# Side-chain swaps in a minibinder against a Kribbella acetyltransferase

The starting design was a 93-residue helical minibinder that laid its second and third helices across a putative GNAT family acetyltransferase from Kribbella. All structures and binding effects here came from computation, not experiment.

Target sequence: MDNDDVTVADAPEHHRYEARDASGALMGIATYRRTSDHITFLHTETMPEFQGRGVAGKVARQSLEDARAAGIKVRPACPYYIQYFEKHPEYADLLEGVAS

Starting design: SKRKEVIRKFKEELREILEELKEESPEIKDFIDEYRDDLEELKDDFAKTIADFLEKENEELAEEHKRIYKKSLRDYVRFMAKKEERKRREALQ

Predicted complex (target, then binder):
């Protein structure tokens, strides 16, 4: 069985998104603080043994798709998310403070 | 209250980190001085999250996140100071 699948899930009790492999091992996180109208991404981390596999990108994509579905704005307060928005302008409408 | 004291104490720790960072370079000092309000809001977000963990008796998570957020603040400030300085240089073209 291939164990390199990545499952990304919101863990609101820990104030973070979590990426896990098929065995349940934690591969990476994106910590946040959410209010009713926006989510601020405060820290991104990929565990050393899982670096180089695109884990942070998978977490960012899922978290931004969730924000779009929930109709909330995003504040990127960590370098990874700031750069992610620069590389992925299709998400620019999610940025807090962007006028409609 | 206990929540307010947790927030105050951790924000003071973060303020001390900002003072240390100002000594690294003029562009970091300029960034911290110019973006004081934005950084205050970020310190609020970090500290309130720590307080939320402690209110739920998640002391281990609170301590882990204190370590993470101190590192995150340093990384954010260093990254943004360089990014803002690069933007200023490009605007002069």

Binder helix 2 presented acidic side chains to the target's strand residues R33 and R75. Helix 3 ran from target H14, over T31, L42 and H43 in the strands, to the target helix carrying P79 and I82.

## S72H and M80S

S72H with M80S was predicted to impair binding severely. Binder S72 had hydrogen-bonded to target H43, and M80 had rested on target I82. The mutant could not be placed reliably, so crowding by histidine was only a possible cause.

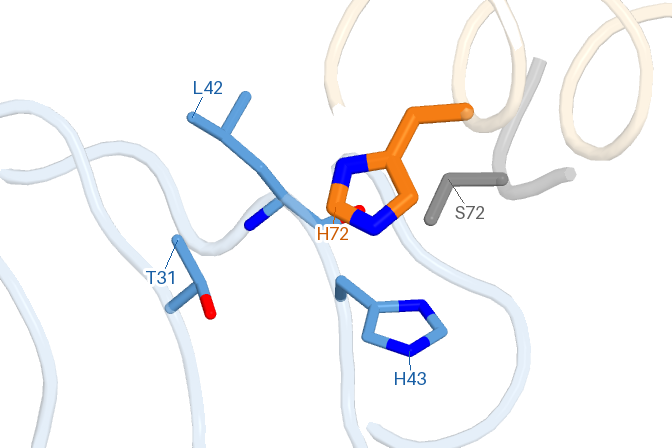
S72H near target T31, L42 and H43, with the old side chain gray, the new one orange and target residues blue. These views use one predicted model apiece and draw its polar contacts as dashes; the text goes by what most predictions agree on, which may be fewer bonds.

## F46Y and H65N

F46Y and H65N left predicted binding about unchanged and were not kept. In a different pose, binder Y46 still met target L42 and added a hydrogen bond to the target's A77 backbone, without evident net benefit. Position 65 remained peripheral.

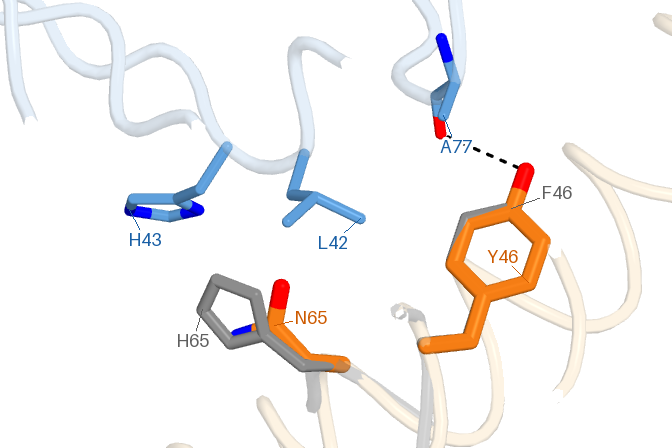
F46Y and H65N near target L42, H43 and A77, with the old binder overlaid on the new pose.

## K48E, D52Y and M80F

The K48E, D52Y and M80F mutant underperformed in silico. Binder K48 and D52 had contacted target R33, and M80 target I82. Losing the D52 salt bridge may have mattered, but no dependable pose emerged.

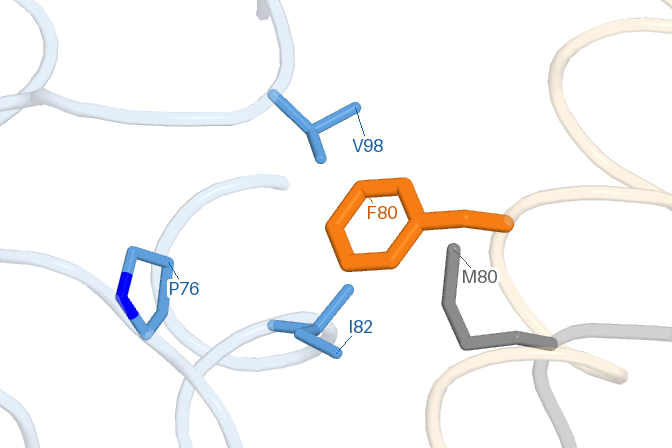
M80F beside target P76, I82 and V98.

## F46L, K48M and D52V

Predicted binding was reduced by F46L, K48M and D52V. These swaps removed a ring from beside target L42 and put nonpolar groups in place of two charged neighbors of target R33. The new pose was too uncertain to interpret.

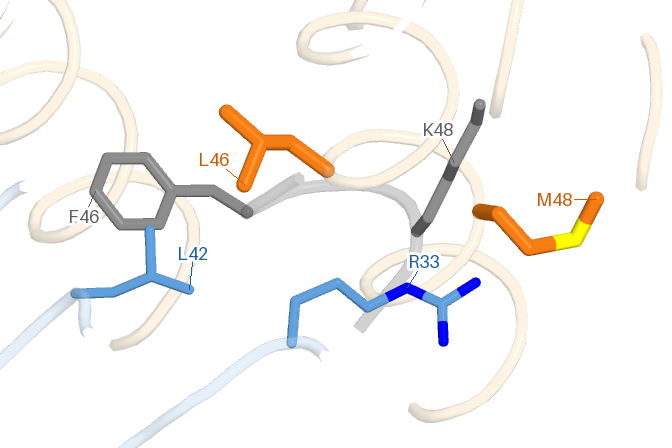
K48M and F46L with target R33 and L42.

## D45Y and D52L

D45Y with D52L underperformed by a wide margin in silico. The binder's aspartates had formed salt bridges with target R75 and R33, respectively. Removing both plausibly weakened attraction to this basic patch, although the mutant's placement was unresolved.

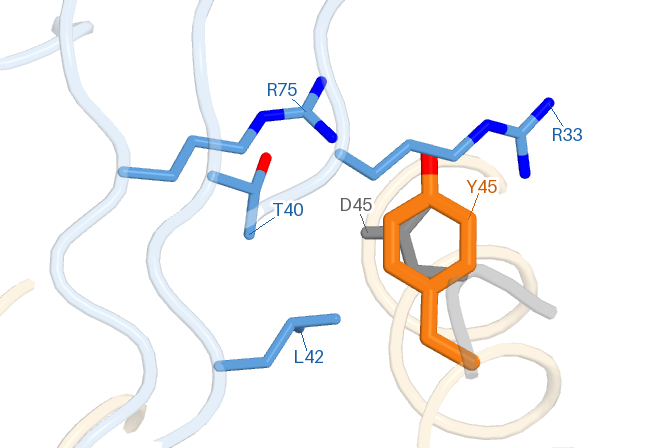
D45Y among target R33, T40, L42 and R75.

## E64K and Y69W

E64K and Y69W were predicted to impair binding. Binder Y69 had covered target T31 and L42. In a changed pose, the bulkier tryptophan kept only L42, hydrogen-bonding to its backbone. Position 64 traded a faint contact with target R16 for one with target E45.

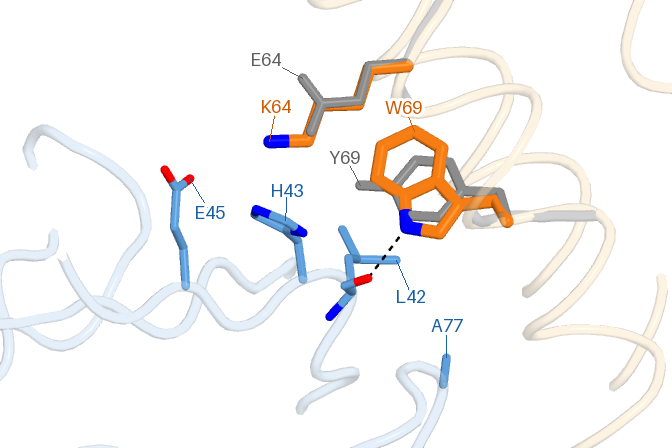
Y69W and E64K near target L42, H43, E45 and A77, with the old binder overlaid on the new pose.

## L61V and E64R

With L61V and E64R, predicted binding was essentially unchanged, so the starting design remained the running best. The binder shifted, and neither new residue held a lasting contact. Losses at target H14, H15 and R33 were perhaps offset by gains such as a salt bridge from binder D38 to target R75.

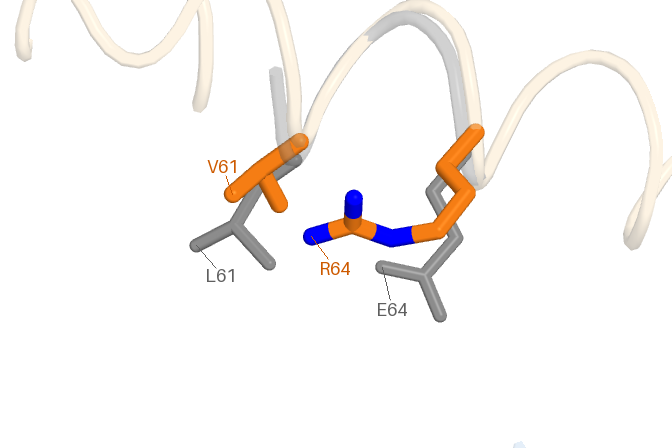
L61V and E64R, with the old binder overlaid on the new pose.

## K48E and I68L

The K48E and I68L mutant outperformed the starting design in silico and became the running best. Binder position 48 still lay against target R33, where an acid presumably suited better than lysine's like charge. L68 kept the contact with target H43, while binder S72 gained a hydrogen bond to the target's L42 backbone. Either swap could have been responsible.

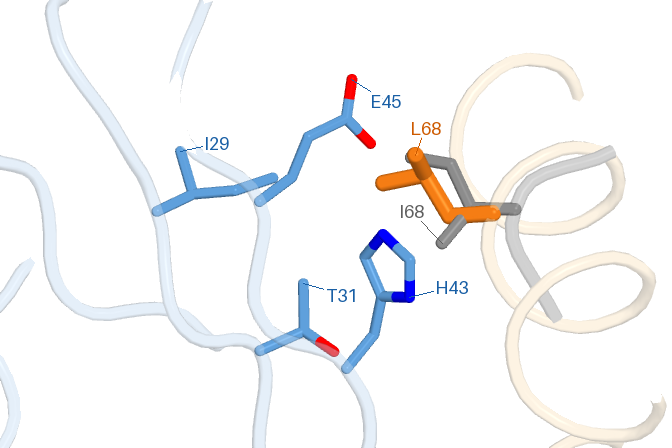
I68L with target I29, T31, H43 and E45.

## F46L, K56R and Y76L

Adding F46L, K56R and Y76L reduced predicted binding. Binder L46 still touched target L42, and R56 only grazed target H15. Position 76 kept target A77 but exchanged I82 for C78. The leucines may have filled this hydrophobic surface less fully than the rings.

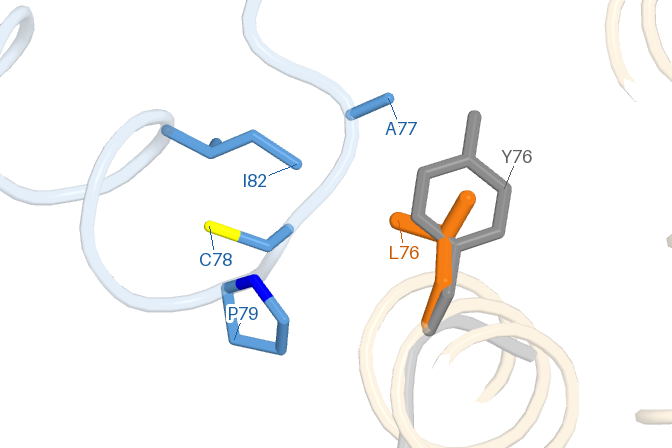
Y76L against target A77, C78, P79 and I82.

## K56H, K71E and F79N

Predicted binding was sharply reduced by K56H, K71E and F79N. Binder K56 had lacked a steady partner, K71 had leaned on target H43, and F79 had covered target P79, I82 and Q83. Small, polar asparagine was probably a poor substitute for that ring, but no trustworthy pose was obtained.

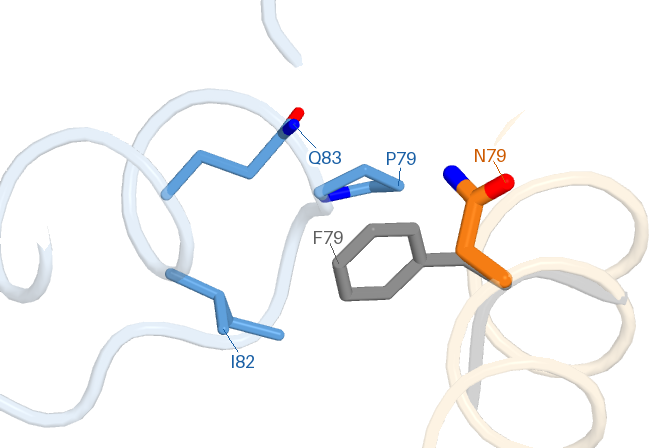
F79N near target P79, I82 and Q83, with the mutant overlaid on the earlier pose.

## D45M and T49Y

D45M with T49Y greatly underperformed the running best in silico. Binder T49 had touched target H15 and hydrogen-bonded to target R33. Tyrosine met target T31 instead and the binder shifted, suggesting too little room for a ring. M45 lay against target R33 and T40 without aspartate's complementary charge.

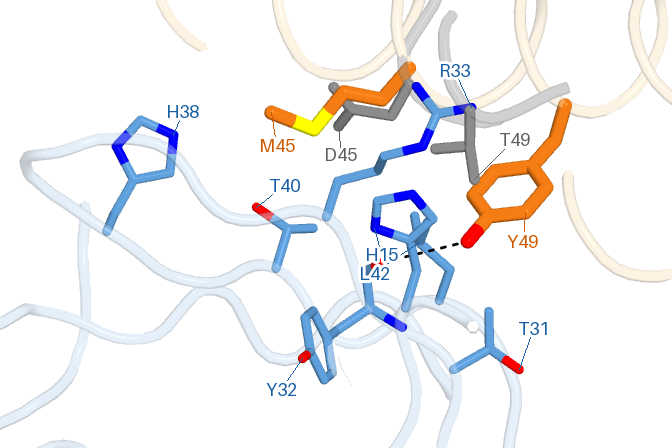
D45M and T49Y with target residues including H15, T31, R33 and T40.

## D45Q and F79Y

The swaps D45Q and F79Y were predicted to impair binding. Binder Q45 stayed on target R33 and gained a hydrogen bond to target T40, while Y79 kept target P79 and I82 but lost Q83. The missing charge or reduced ring contact may have outweighed the new bond.

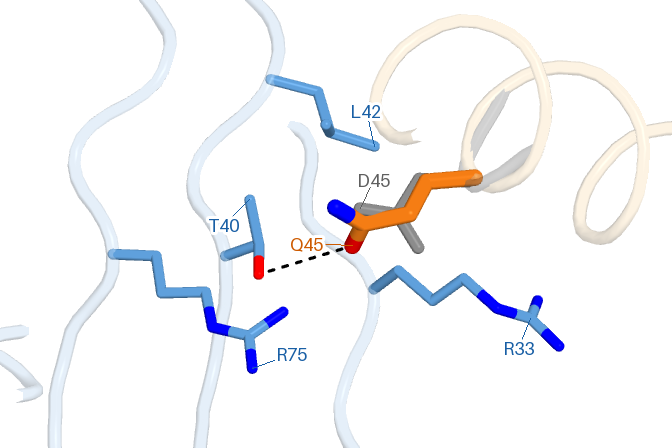
D45Q among target R33, T40, L42 and R75.

## S25R and F53L

Predicted binding was improved by S25R and F53L, and both joined the running best. Binder loop position 25 had no lasting target contact before or after. L53 retained target H14 and H15, and binder D52 now reached H15 too, though E64 lost a salt bridge to target R16. These contacts did not clearly explain the gain.

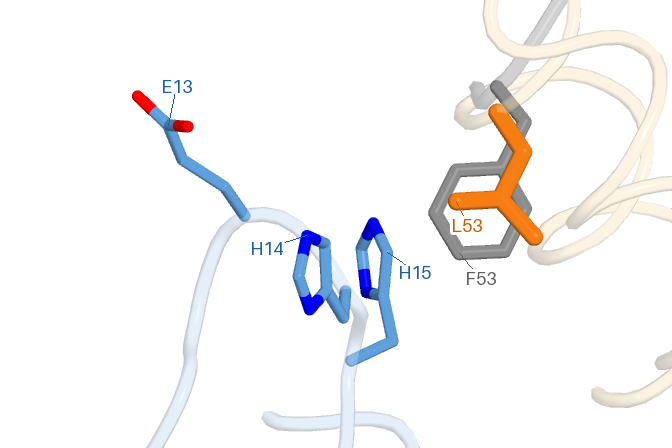
F53L beside target E13, H14 and H15.

## F46M and Y69L

The F46M and Y69L mutant underperformed in silico. Binder Y69 had spanned target T31, L42 and H43, with a hydrogen bond to T31. Leucine reached only L42, in a different pose. Since M46 preserved its own contact with target L42, losing tyrosine's ring and hydroxyl seemed the likelier cause.

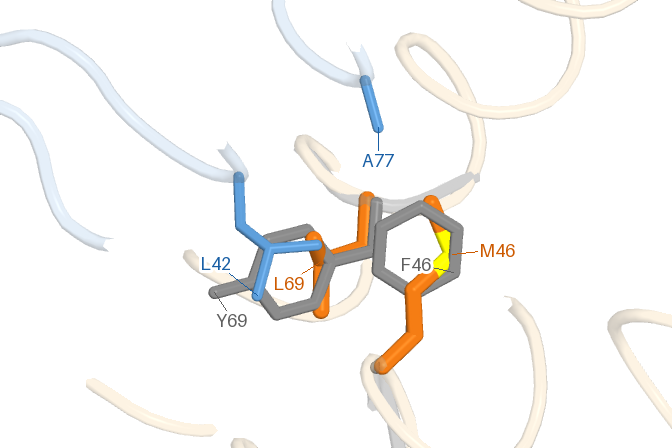
Y69L and F46M near target L42 and A77, with the old binder overlaid on the new pose.

## D38E and L54E

D38E and L54E made little difference to predicted binding and were dropped. Neither binder position engaged the target steadily, before or after the swaps.

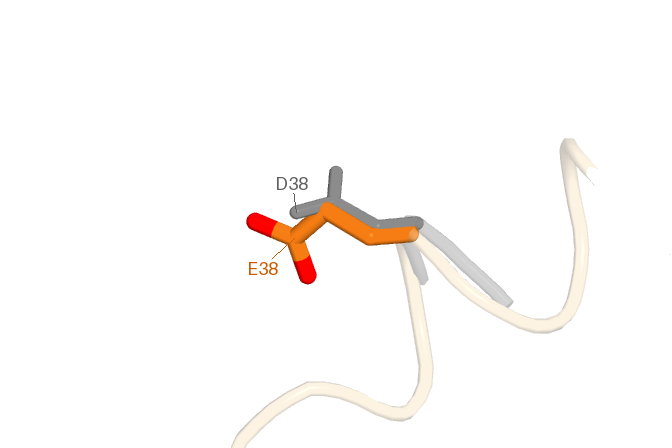
D38E, with no target residue close enough to draw.

## D45Y and S72L

D45Y and S72L were predicted to impair binding heavily. Binder S72 had hydrogen-bonded to target H43 and the L42 backbone. In a different pose, L72 sat on target I82, F85 and E86, possibly because it could not fit the original spot. Position 45 left target R33 and L42 for R75, P76 and E96.

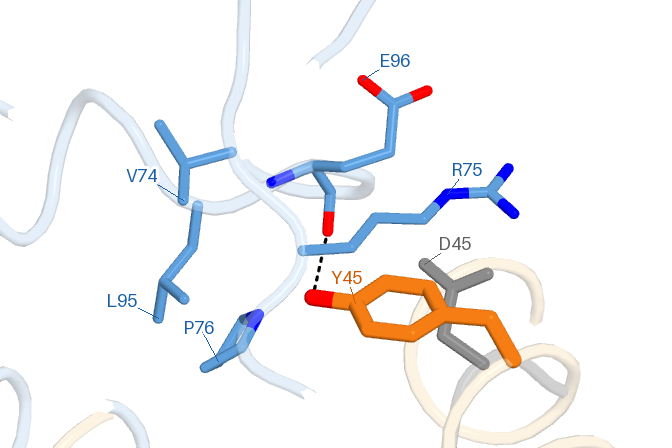
D45Y near target R75, P76 and E96, with the old binder overlaid on the new pose.

## Y35K, E48Y and L61E

Together, Y35K, E48Y and L61E reduced predicted binding. Binder Y48 still touched target R33 but could not replace glutamate's salt bridge, a plausible cost. E61 added a hydrogen bond to target H14, yet binder L53 lost H14 and H65 lost target T31. Position 35 stayed off the interface.

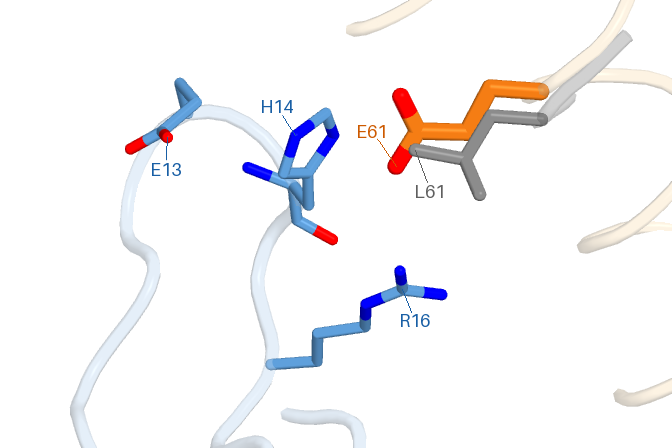
L61E beside target E13, H14 and R16.

## F46M, T49V and S72G

The F46M, T49V and S72G mutant far outperformed the running best in silico and replaced it. Binder M46 stayed on target L42. V49, similar in size to threonine, nestled against target H15 and R33 without the old hydrogen bond. G72 gave up serine's hydrogen bonds and only brushed target H43.

Binder D45 took over from D52 in forming a salt bridge with target R33, and E64 regained its bridge to target R16. The helices may have seated more comfortably, but no swap could be credited alone.

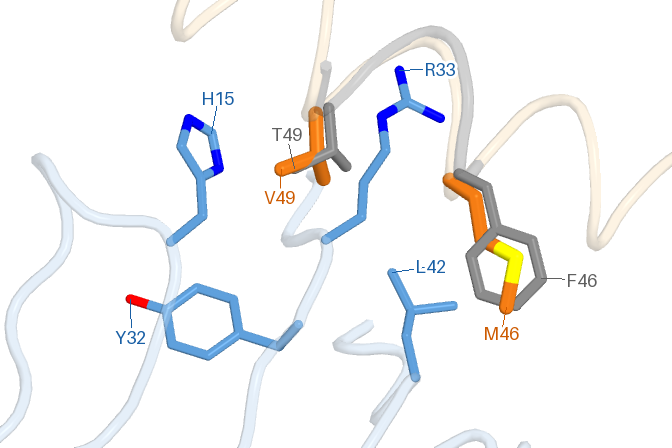
T49V and F46M with target H15, Y32, R33 and L42.

## E41A, L68F and D75A

With E41A, L68F and D75A, predicted binding was reduced. The pose changed, and binder position 41 lost its salt bridge to target R75. F68 remained on target H43, and binder position 75 stayed marginal. Either the lost charge pair or the added bulk could have contributed.

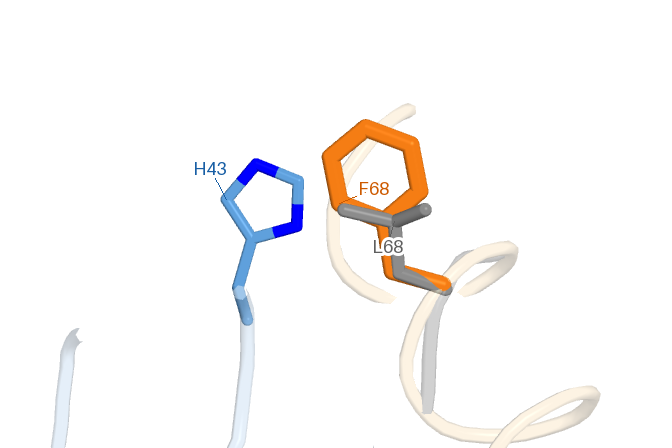
L68F against target H43, with the old binder overlaid on the new pose.

## The final design

The best design overall carried S25R, F46M, K48E, T49V, F53L, I68L and S72G. It far outperformed the starting design in silico, with a confidently predicted interface.

Final sequence: SKRKEVIRKFKEELREILEELKEERPEIKDFIDEYRDDLEELKDDMAEVIADLLEKENEELAEEHKRLYKKGLRDYVRFMAKKEERKRREALQ

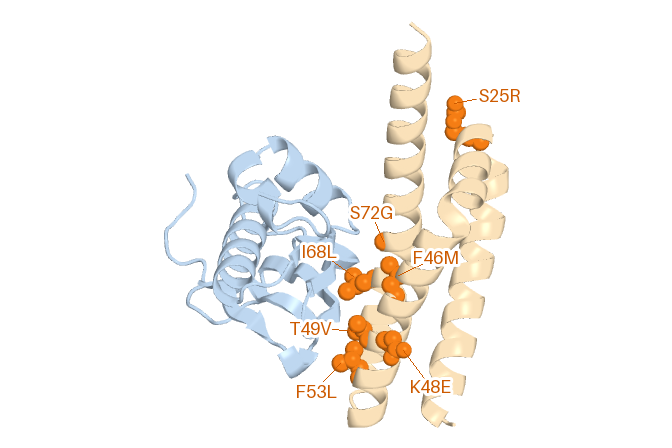
The final complex, with the target pale blue, the binder pale orange and side chains that differ from the start as orange spheres.

## What this target wants from a binder

On binder helix 2, the predictions favored acids facing the target's arginines: E41 toward R75, and D45 and E48 toward R33. Alongside them they favored nonpolar side chains, with M46 on target L42 and compact V49 and L53 on target H15.

On helix 3, they favored binder Y69 across target T31, L42 and H43, leucine at 68, and a very small residue at 72. The binder's Y76 and F79 rings covered the patch around target I82. Salt bridges from binder E64 to target R16 and binder K83 to target E86 flanked this core.

The predictions argued against bulk at binder positions 49 and 72, neutralizing D45, and replacing Y69, Y76 or F79, though each lesson was inferred from combined swaps. An added hydrogen bond was no guarantee of better predicted binding, and shape and charge appeared to matter more.